Engineer: How does an antibody grip a site that mixes charged side chains, hydrophobic patches and exposed strand backbone? That is the problem posed by this thiamine-binding protein domain-containing protein from Bacteroidota.

The target is: MEKQVTAEMSFFPVQTGDYKSEINKAIEIIRGFNLEYKIGLLSTTVRGDQTLIFKMVYKVFSSMDEQCKFVLSVKYSNLPL

The starting Fv is: VH: QVQLVQSGAEVKKPGSSVKVSCKASGGTLRGSFFSWVRQAPGQGLEWMGWIQFLYGVTNYAQKFQGRVIITADESSNTAYMELNSLKSEDTAVYYCAKNNLPSSPHDEIGTFAIPGIWGQGTMVTVSS VL: DIVLTQTPLSLPVSLGDQASISCRSSQSVLFFDGEYYFHWYLQKPGQSPKLLIYKVSNRFSGVPDRFSGSGSGTDFTLKISRVEAEDLGVYFCSQVDRSARETFGAGTKLELK

This is the structural model for those sequences.
Amino acid sequence: MEKQVTAEMSFFPVQTGDYKSEINKAIEIIRGFNLEYKIGLLSTTVRGDQTLIFKMVYKVFSSMDEQCKFVLSVKYSNLPL
Amino acid sequence: QVQLVQSGAEVKKPGSSVKVSCKASGGTLRGSFFSWVRQAPGQGLEWMGWIQFLYGVTNYAQKFQGRVIITADESSNTAYMELNSLKSEDTAVYYCAKNNLPSSPHDEIGTFAIPGIWGQGTMVTVSS
Amino acid sequence: DIVLTQTPLSLPVSLGDQASISCRSSQSVLFFDGEYYFHWYLQKPGQSPKLLIYKVSNRFSGVPDRFSGSGSGTDFTLKISRVEAEDLGVYFCSQVDRSARETFGAGTKLELK
Repeated sequence: MEKQVTAEMSFFPVQTGDYKSEINKAIEIIRGFNLEYKIGLLSTTVRGDQTLIFKMVYKVFSSMDEQCKFVLSVKYSNLPL
Repeated sequence: QVQLVQSGAEVKKPGSSVKVSCKASGGTLRGSFFSWVRQAPGQGLEWMGWIQFLYGVTNYAQKFQGRVIITADESSNTAYMELNSLKSEDTAVYYCAKNNLPSSPHDEIGTFAIPGIWGQGTMVTVSS
Repeated sequence: DIVLTQTPLSLPVSLGDQASISCRSSQSVLFFDGEYYFHWYLQKPGQSPKLLIYKVSNRFSGVPDRFSGSGSGTDFTLKISRVEAEDLGVYFCSQVDRSARETFGAGTKLELK
């Protein structure tokens, strides 16, 4: 079953002096999925299939967990595109 | 120079399953998606689904949901499509195709994978 | 679901003719990047399909410049400025939706008169 989800994601590395490098790593993971996205000043918006969106968010968390300490904030919406 | 080589033709009975392989050689599979498309004799193309090679994330056409399983094996650079509960209507040539994400977005806006090269096709005949 | 309607289904030509193939989509899908993910393929007899045009108007590597694509919204066109024998075969349009699922048109057979 196809279901569209929008995720607004904010990735906040902590306890590092090179926070922009860590943000870029997180963004590159998002780019590895077949989803449309838009990188904003404060957050990244990603749209697509529900299964892909949740798998993408899991992959961002699990991959960055090996890189740094962070807070990842995600808002999900099922509103029409 | 990337090439896709598929497994050989198969003859199957109704109710059985088939698993077609698609091996990639040359180039990198990073950022690759493998799509499966079939074509019944004298008919058009029908998209079945894709798999994101490295992460194993799949996306299936609704028509095949529950009957198709697409997998990938990174160690052998091979994608697989398994179709279960075969019917005579499933007689077709099954193609794999490698789709790639663009190398880099120029703006802050991402894009979908673009189509690429196709395998040679695998004829699957379902008959009693 | 997207439905693609190709016209004509058969296009008889003489070598050297211009050819024009239309594909109409049931849905206009414009993505964040301002692009339609609308593609054209050629399948020659006995061969697998090959990509010609991606994202409406971009020629794939090795595709001659006599092929051009255009369109927006729901109406898309493939043109061949001078048909050569190697261009004969079946042309398919396709469109990718917001769930990254692909739909194909029924095909247009380009054949000699």

Analyst: Structures and outcomes here are all computed, with each mutation's effect inferred from a predicted interface rather than measured. HC and LC mark the antibody's heavy and light chains, each numbered sequentially. Each trial is compared with the incumbent, the best design so far.

Engineer: Take HC F33V with LC S99Y/R101T. HC F33, in CDR-H1, rests on target F33 and N34. In CDR-L3, S99 hydrogen-bonds to target E2 and Q4, and R101 salt-bridges to that E2. Does this strengthen binding?

Analyst: No, predicted binding gets weaker, and no reliable pose emerges. Losing an aromatic ring, a small hydrogen bonder or a positive charge could each be responsible.

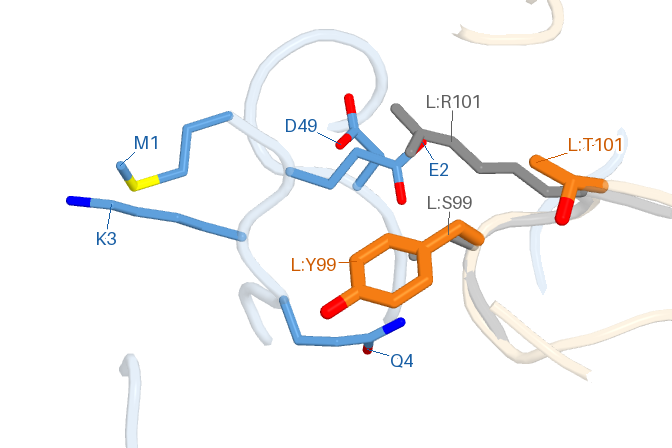
LC S99Y/R101T near target E2, Q4 and D49, with old side chains gray, new ones orange and the target blue. Here and below, any dashes link polar atoms that lie close in one sampled model; the text goes by what most predictions agree on, which may be fewer bonds.

Engineer: In HC V57T/E108G, the CDR-H2 valine touches target F33, L52 and K55, while the CDR-H3 glutamate pairs backbones with target I39. Is complex formation favoured?

Analyst: It is predicted to be about unchanged. T57 keeps only target F33, and the HC Q52 hydrogen bond and HC P105 contact disappear. G108 still bonds to I39, which suggests its side chain is dispensable.

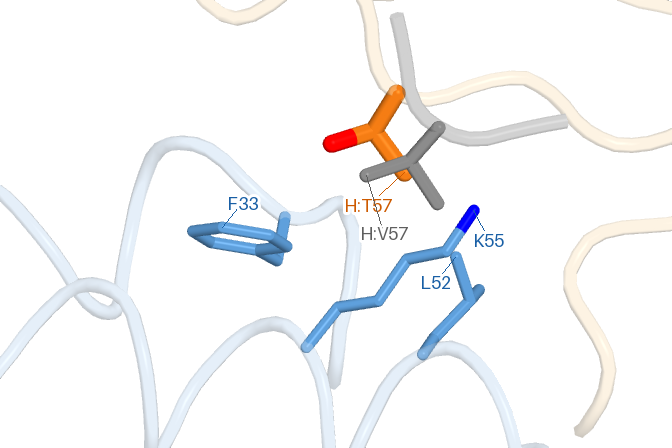
HC V57T beside target F33, L52 and K55.

Engineer: What is the impact of HC V57H with LC F31Y? The valine has those same partners, and LC F31, in CDR-L1, lies against target E36.

Analyst: Predicted binding strength decreases, and the placement becomes uncertain. Both replacements are larger and more polar, so either may fit poorly.

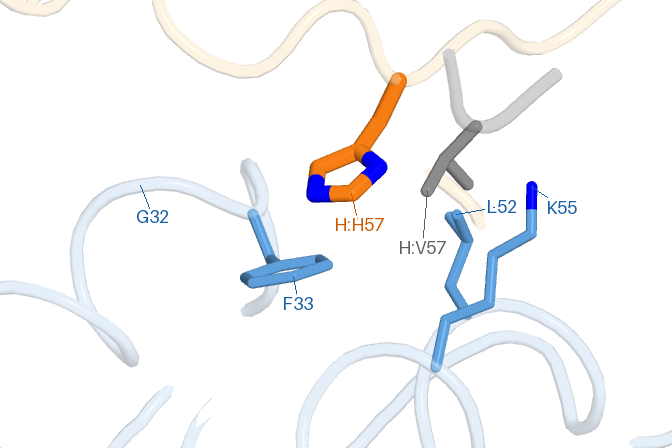
HC V57H with target G32, F33, L52 and K55.

Engineer: LC F31H/R101Y changes the ring on target E36 and the arginine paired with target E2. Does it gain or lose affinity?

Analyst: It loses a great deal of predicted affinity, with no dependable pose. Tyrosine cannot replace the salt bridge, a plausible cause, though the histidine may contribute.

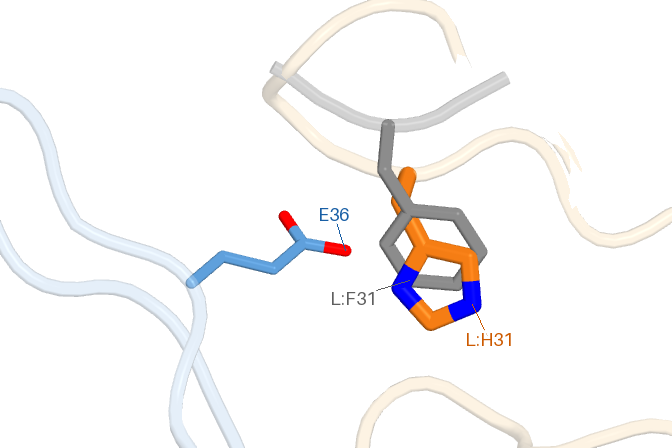
LC F31H next to target E36.

Engineer: HC V57T/A113S revisits the valine on target F33, L52 and K55, and alters a CDR-H3 alanine whose backbone bonds to target N34. Help or hindrance?

Analyst: Neither, in the prediction. S113 keeps the backbone bond, T57 again touches only target F33, and HC P105 leaves target R31. Threonine resembles valine in shape, which may explain the tolerance.

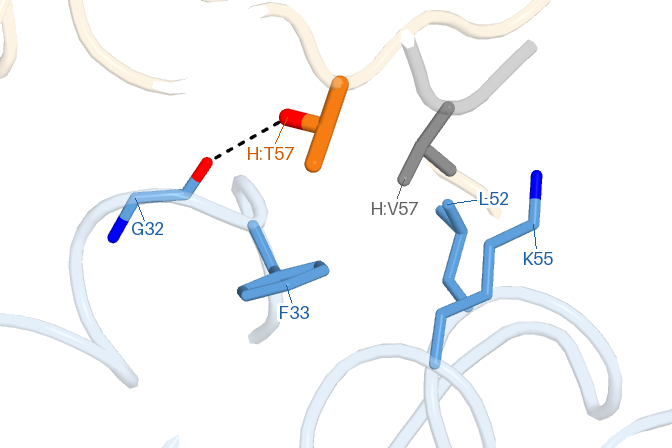
HC V57T among target G32, F33, L52 and K55.

Engineer: Does HC L101I with LC F31V strengthen binding? The CDR-H3 leucine sits on target G32, and the phenylalanine on target E36.

Analyst: No, modelled binding weakens and the pose is unresolved. Both stay hydrophobic but branch nearer the backbone, so shape may matter. Every LC F31 replacement so far has fared badly, though always alongside another mutation.

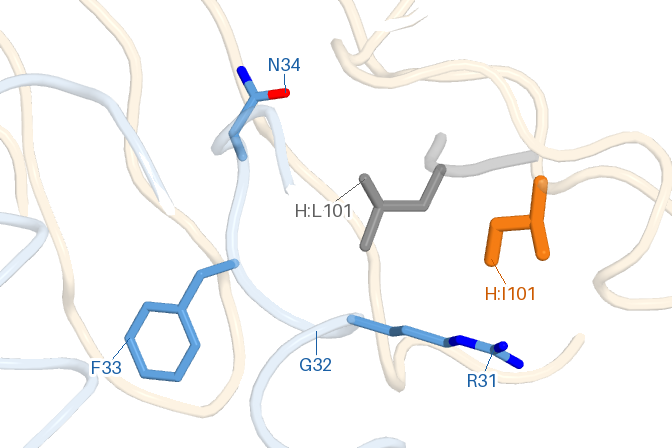
HC L101I overlaid on the earlier design's pose, with target R31, G32, F33 and N34.

Engineer: LC F32, in CDR-L1, bonds through its backbone to target E36 and lies across E36, Y37, K38 and R47. Does LC F32H favour the complex?

Analyst: It is predicted to disfavour it, leaving no trustworthy pose. As the only mutation, it takes the blame. A smaller, polar ring probably covers the hydrocarbon stems of those charged residues less well.

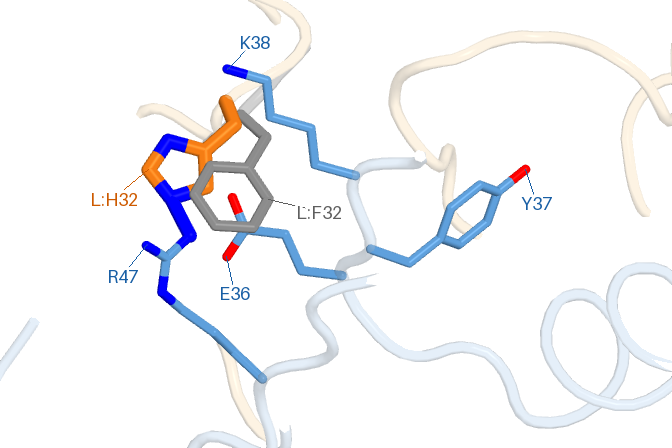
LC F32H facing target E36, Y37, K38 and R47.

Engineer: HC Q52, in CDR-H2, hydrogen-bonds to the backbone of target G32. What is the impact of HC Q52N?

Analyst: Predicted binding strength increases, making this the incumbent. N52 keeps the bond and also nestles against G32. HC Y55 trades target F33 for I29, and LC A100 reaches target N34. The shorter amide seems to allow a closer fit.

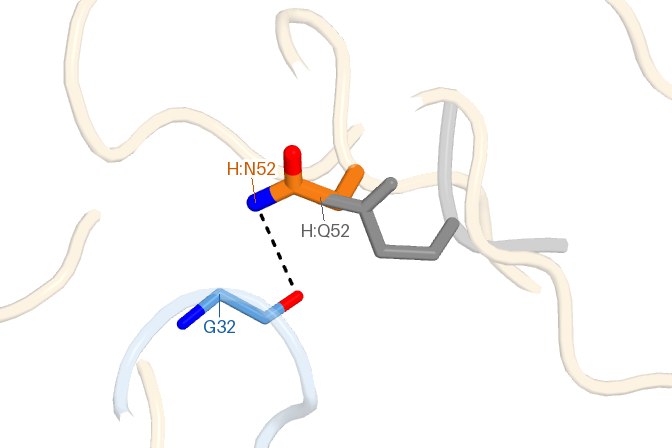
HC Q52N at target G32.

Engineer: Consider HC P105V/F112P with LC D97S. In the incumbent, F112 of CDR-H3 touches target N34, while the other two have no steady contact. Is affinity gained or lost?

Analyst: Predicted affinity is gained, and all three carry forward. V105 makes no lasting contact, P112 grazes target N34 and E36, and S97 grazes target E2. LC R98 settles against target R47 and LC S99 bonds to target D49's backbone, while HC L101 leaves target R31. Proline may stiffen the loop, or removing aspartate may ease repulsion near E2, but neither is isolated.

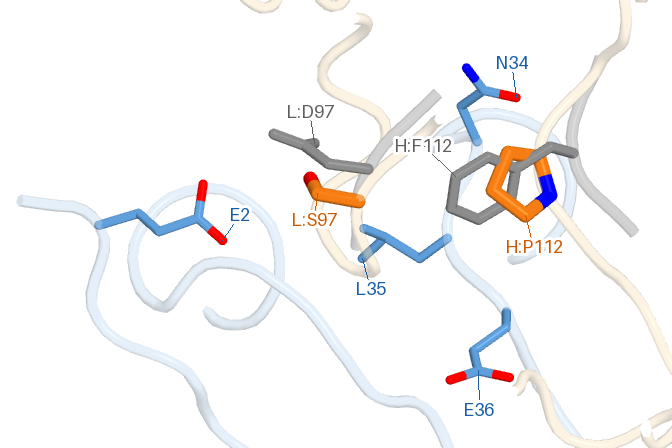
HC F112P and LC D97S with target E2, N34, L35 and E36.

Engineer: What is your verdict on HC N52Q/G110N? N52 bonds to and touches target G32, and G110 of CDR-H3 pairs backbones with target Y37.

Analyst: A predicted hindrance. N110 keeps the pairing, leans on Y37 and adds hydrogen bonds to target R31 and the L35 backbone, yet Q52 loses its bond to G32. Undoing the earlier gain may outweigh those additions, though N110 could carry its own cost.

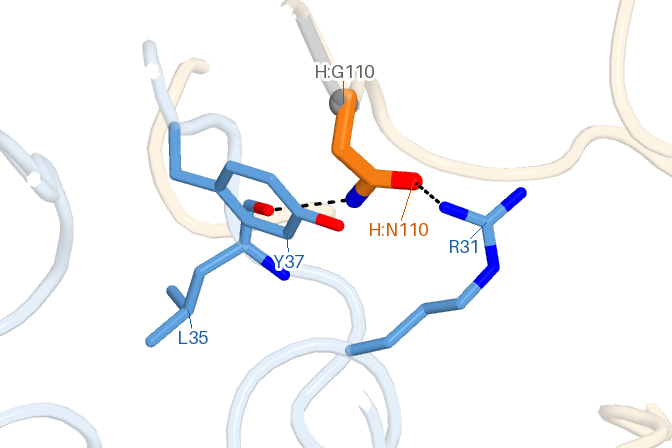
HC G110N with target R31, L35 and Y37.

Engineer: Does HC Y55F/D107T strengthen binding? The CDR-H2 tyrosine contacts target I29, G32 and K59, and the CDR-H3 aspartate holds nothing steadily.

Analyst: Yes, predicted binding strengthens, and both join the incumbent. F55 lies on target E28 and I29, T107 brushes target R31, and HC F33 loses target F33. Shedding the hydroxyl may help the ring settle on the helix, but the threonine could matter too.

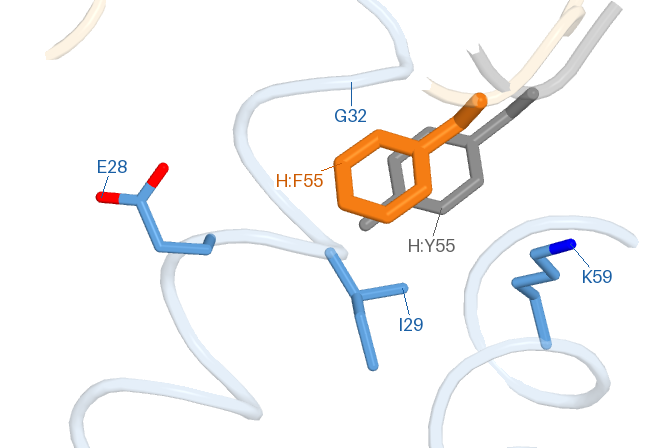
HC Y55F beside target E28, I29, G32 and K59.

Engineer: In LC L30V/F32A, the CDR-L1 leucine only skims target R47, while F32 now spans target E36, Y37, K38, T45 and R47. Is the complex favoured?

Analyst: It is strongly disfavoured in the prediction. A32 keeps the backbone bond but touches only E36, and V30 has no stable partner. A new bond from the HC T107 backbone to target R31 does not compensate. Losing the ring's coverage is the likeliest cause.

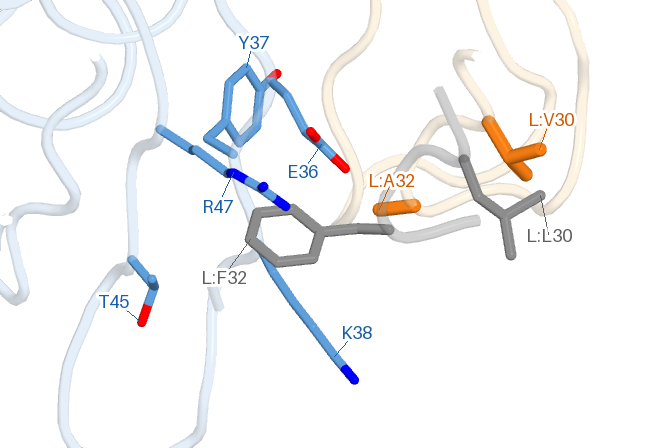
LC L30V/F32A with target E36, Y37, K38, T45 and R47.

Engineer: What is the impact of HC E108G with LC F32W? The glutamate pairs backbones with target I39, and the phenylalanine covers that same patch.

Analyst: Predicted binding strength increases, and both are kept. G108 preserves the pairing, while W32 retains the old contacts and adds target V46. HC L101 regains target R31, and LC D1 no longer sits near the like-charged target E2. Since E108G appeared in a neutral trial, the broader ring is the likelier contributor.

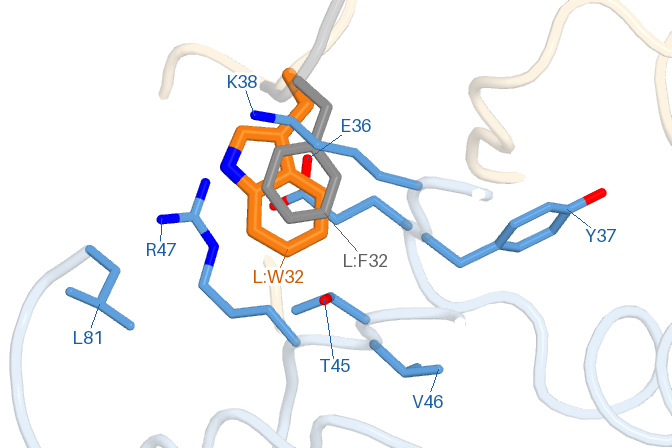
LC F32W with target E36, Y37, K38, T45, V46, R47 and L81.

Engineer: HC F33Q with LC W32E changes the ring on target G32 and N34, and the tryptophan across the target's strands. Is affinity gained or lost?

Analyst: Predicted affinity falls sharply, with no credible pose. Glutamate might seem to suit target K38 and R47, but it also neighbours target E36, and two aromatic surfaces vanish together.

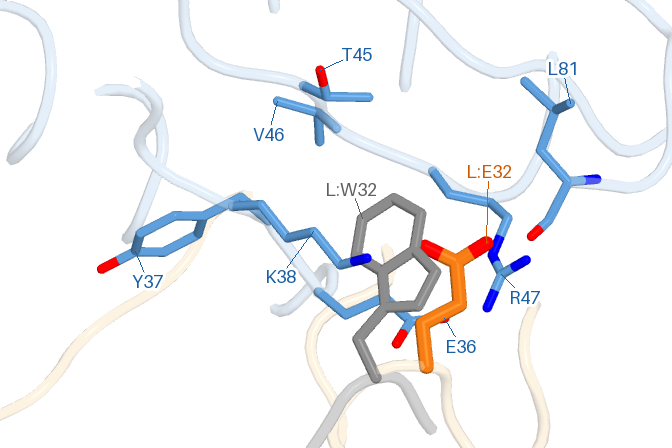
LC W32E overlaid on the earlier design's pose, with target E36, K38, V46 and R47.

Engineer: How about HC V57T with LC W32F/R101P? The valine touches target F33, the tryptophan covers the strands, and the arginine pairs with target E2.

Analyst: A large predicted hindrance, and the binding mode is unclear. HC T57 and LC F32 were compatible with binding in earlier models, so suspicion falls on proline, which removes the salt bridge and constrains the loop.

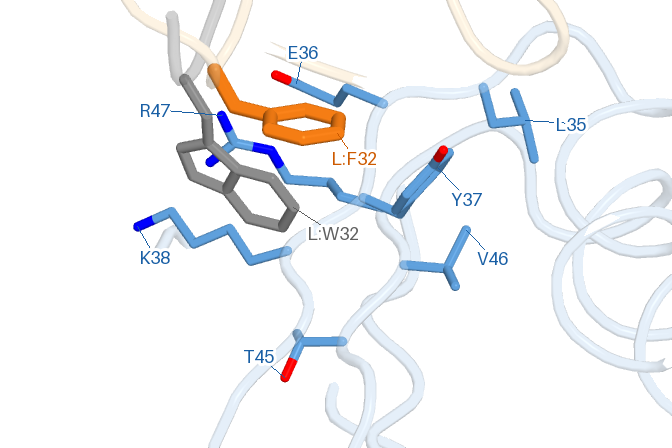
LC W32F overlaid on the earlier design's pose, with target E36, Y37, K38, V46 and R47.

Engineer: Does HC I109W/T111R strengthen binding? In CDR-H3, I109 lightly touches target Y37 and K38, and T111 skims target L35 and E36.

Analyst: No, predicted binding gets much weaker. W109 rests on K38, while R111 finds no steady partner, even with E36 nearby. These contacts don't explain so large a loss, though the added bulk may disturb the loop.

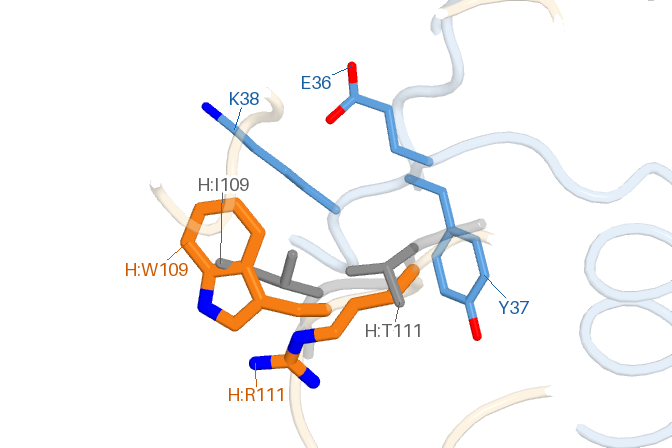
HC I109W/T111R near target E36, Y37 and K38.

Engineer: Take HC V57A/G108P with LC S99G. V57 touches target F33, G108 pairs with target I39, and S99 bonds to target E2 and Q4. Is complex formation favoured?

Analyst: It is heavily disfavoured in the model, which settles on no clear pose. Proline lacks a backbone NH and may disrupt the pairing, glycine removes serine's hydroxyl, and alanine offers less surface. Any could contribute.

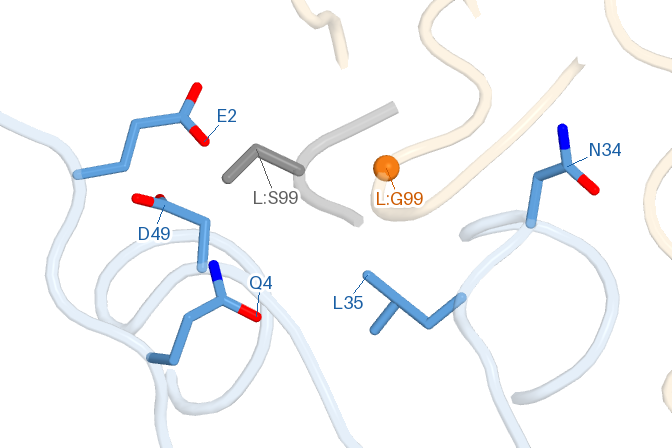
LC S99G with target E2, Q4, N34, L35 and D49.

Engineer: Which design comes out best?

Analyst: The one carrying HC Q52N/Y55F/P105V/D107T/E108G/F112P and LC F32W/D97S. It is predicted to bind far better than the start, with a confidently modelled interface.

Its sequence is: VH: QVQLVQSGAEVKKPGSSVKVSCKASGGTLRGSFFSWVRQAPGQGLEWMGWINFLFGVTNYAQKFQGRVIITADESSNTAYMELNSLKSEDTAVYYCAKNNLPSSVHTGIGTPAIPGIWGQGTMVTVSS VL: DIVLTQTPLSLPVSLGDQASISCRSSQSVLFWDGEYYFHWYLQKPGQSPKLLIYKVSNRFSGVPDRFSGSGSGTDFTLKISRVEAEDLGVYFCSQVSRSARETFGAGTKLELK

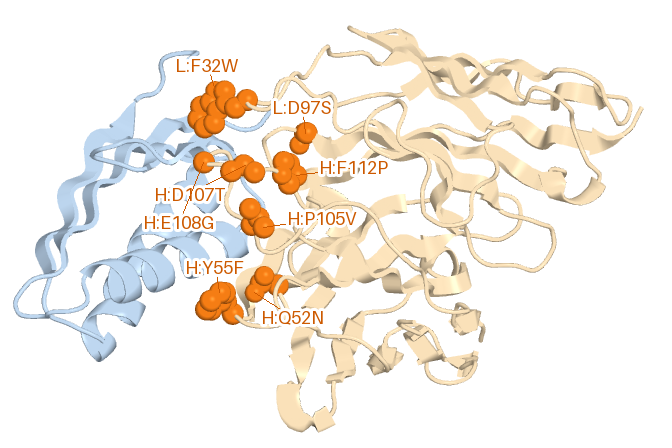
The whole final complex, with the target pale blue, the binder pale orange and changed side chains as orange spheres.

Engineer: What does this target want from a binder?

Analyst: The predictions favour a large aromatic at LC 32, covering the target from E36 to K38 and T45 to R47. Against the target helix, they favour a short amide at HC 52 beside G32, with phenylalanine at HC 55 on E28 and I29. In CDR-H3, the backbones of HC 108, 110 and 113 hold target I39, Y37 and N34, and small side chains suffice there.

The best design also keeps LC R98 paired with target E36, LC R101 and S99 on target E2, and phenylalanines at HC 33 and LC 31, although none was tested alone. HC 57 tolerates valine or threonine. The predictions argue against small or polar residues at LC 32 and, less certainly, against losing LC R101, placing proline at HC 108 or adding bulk at HC 109 and 111.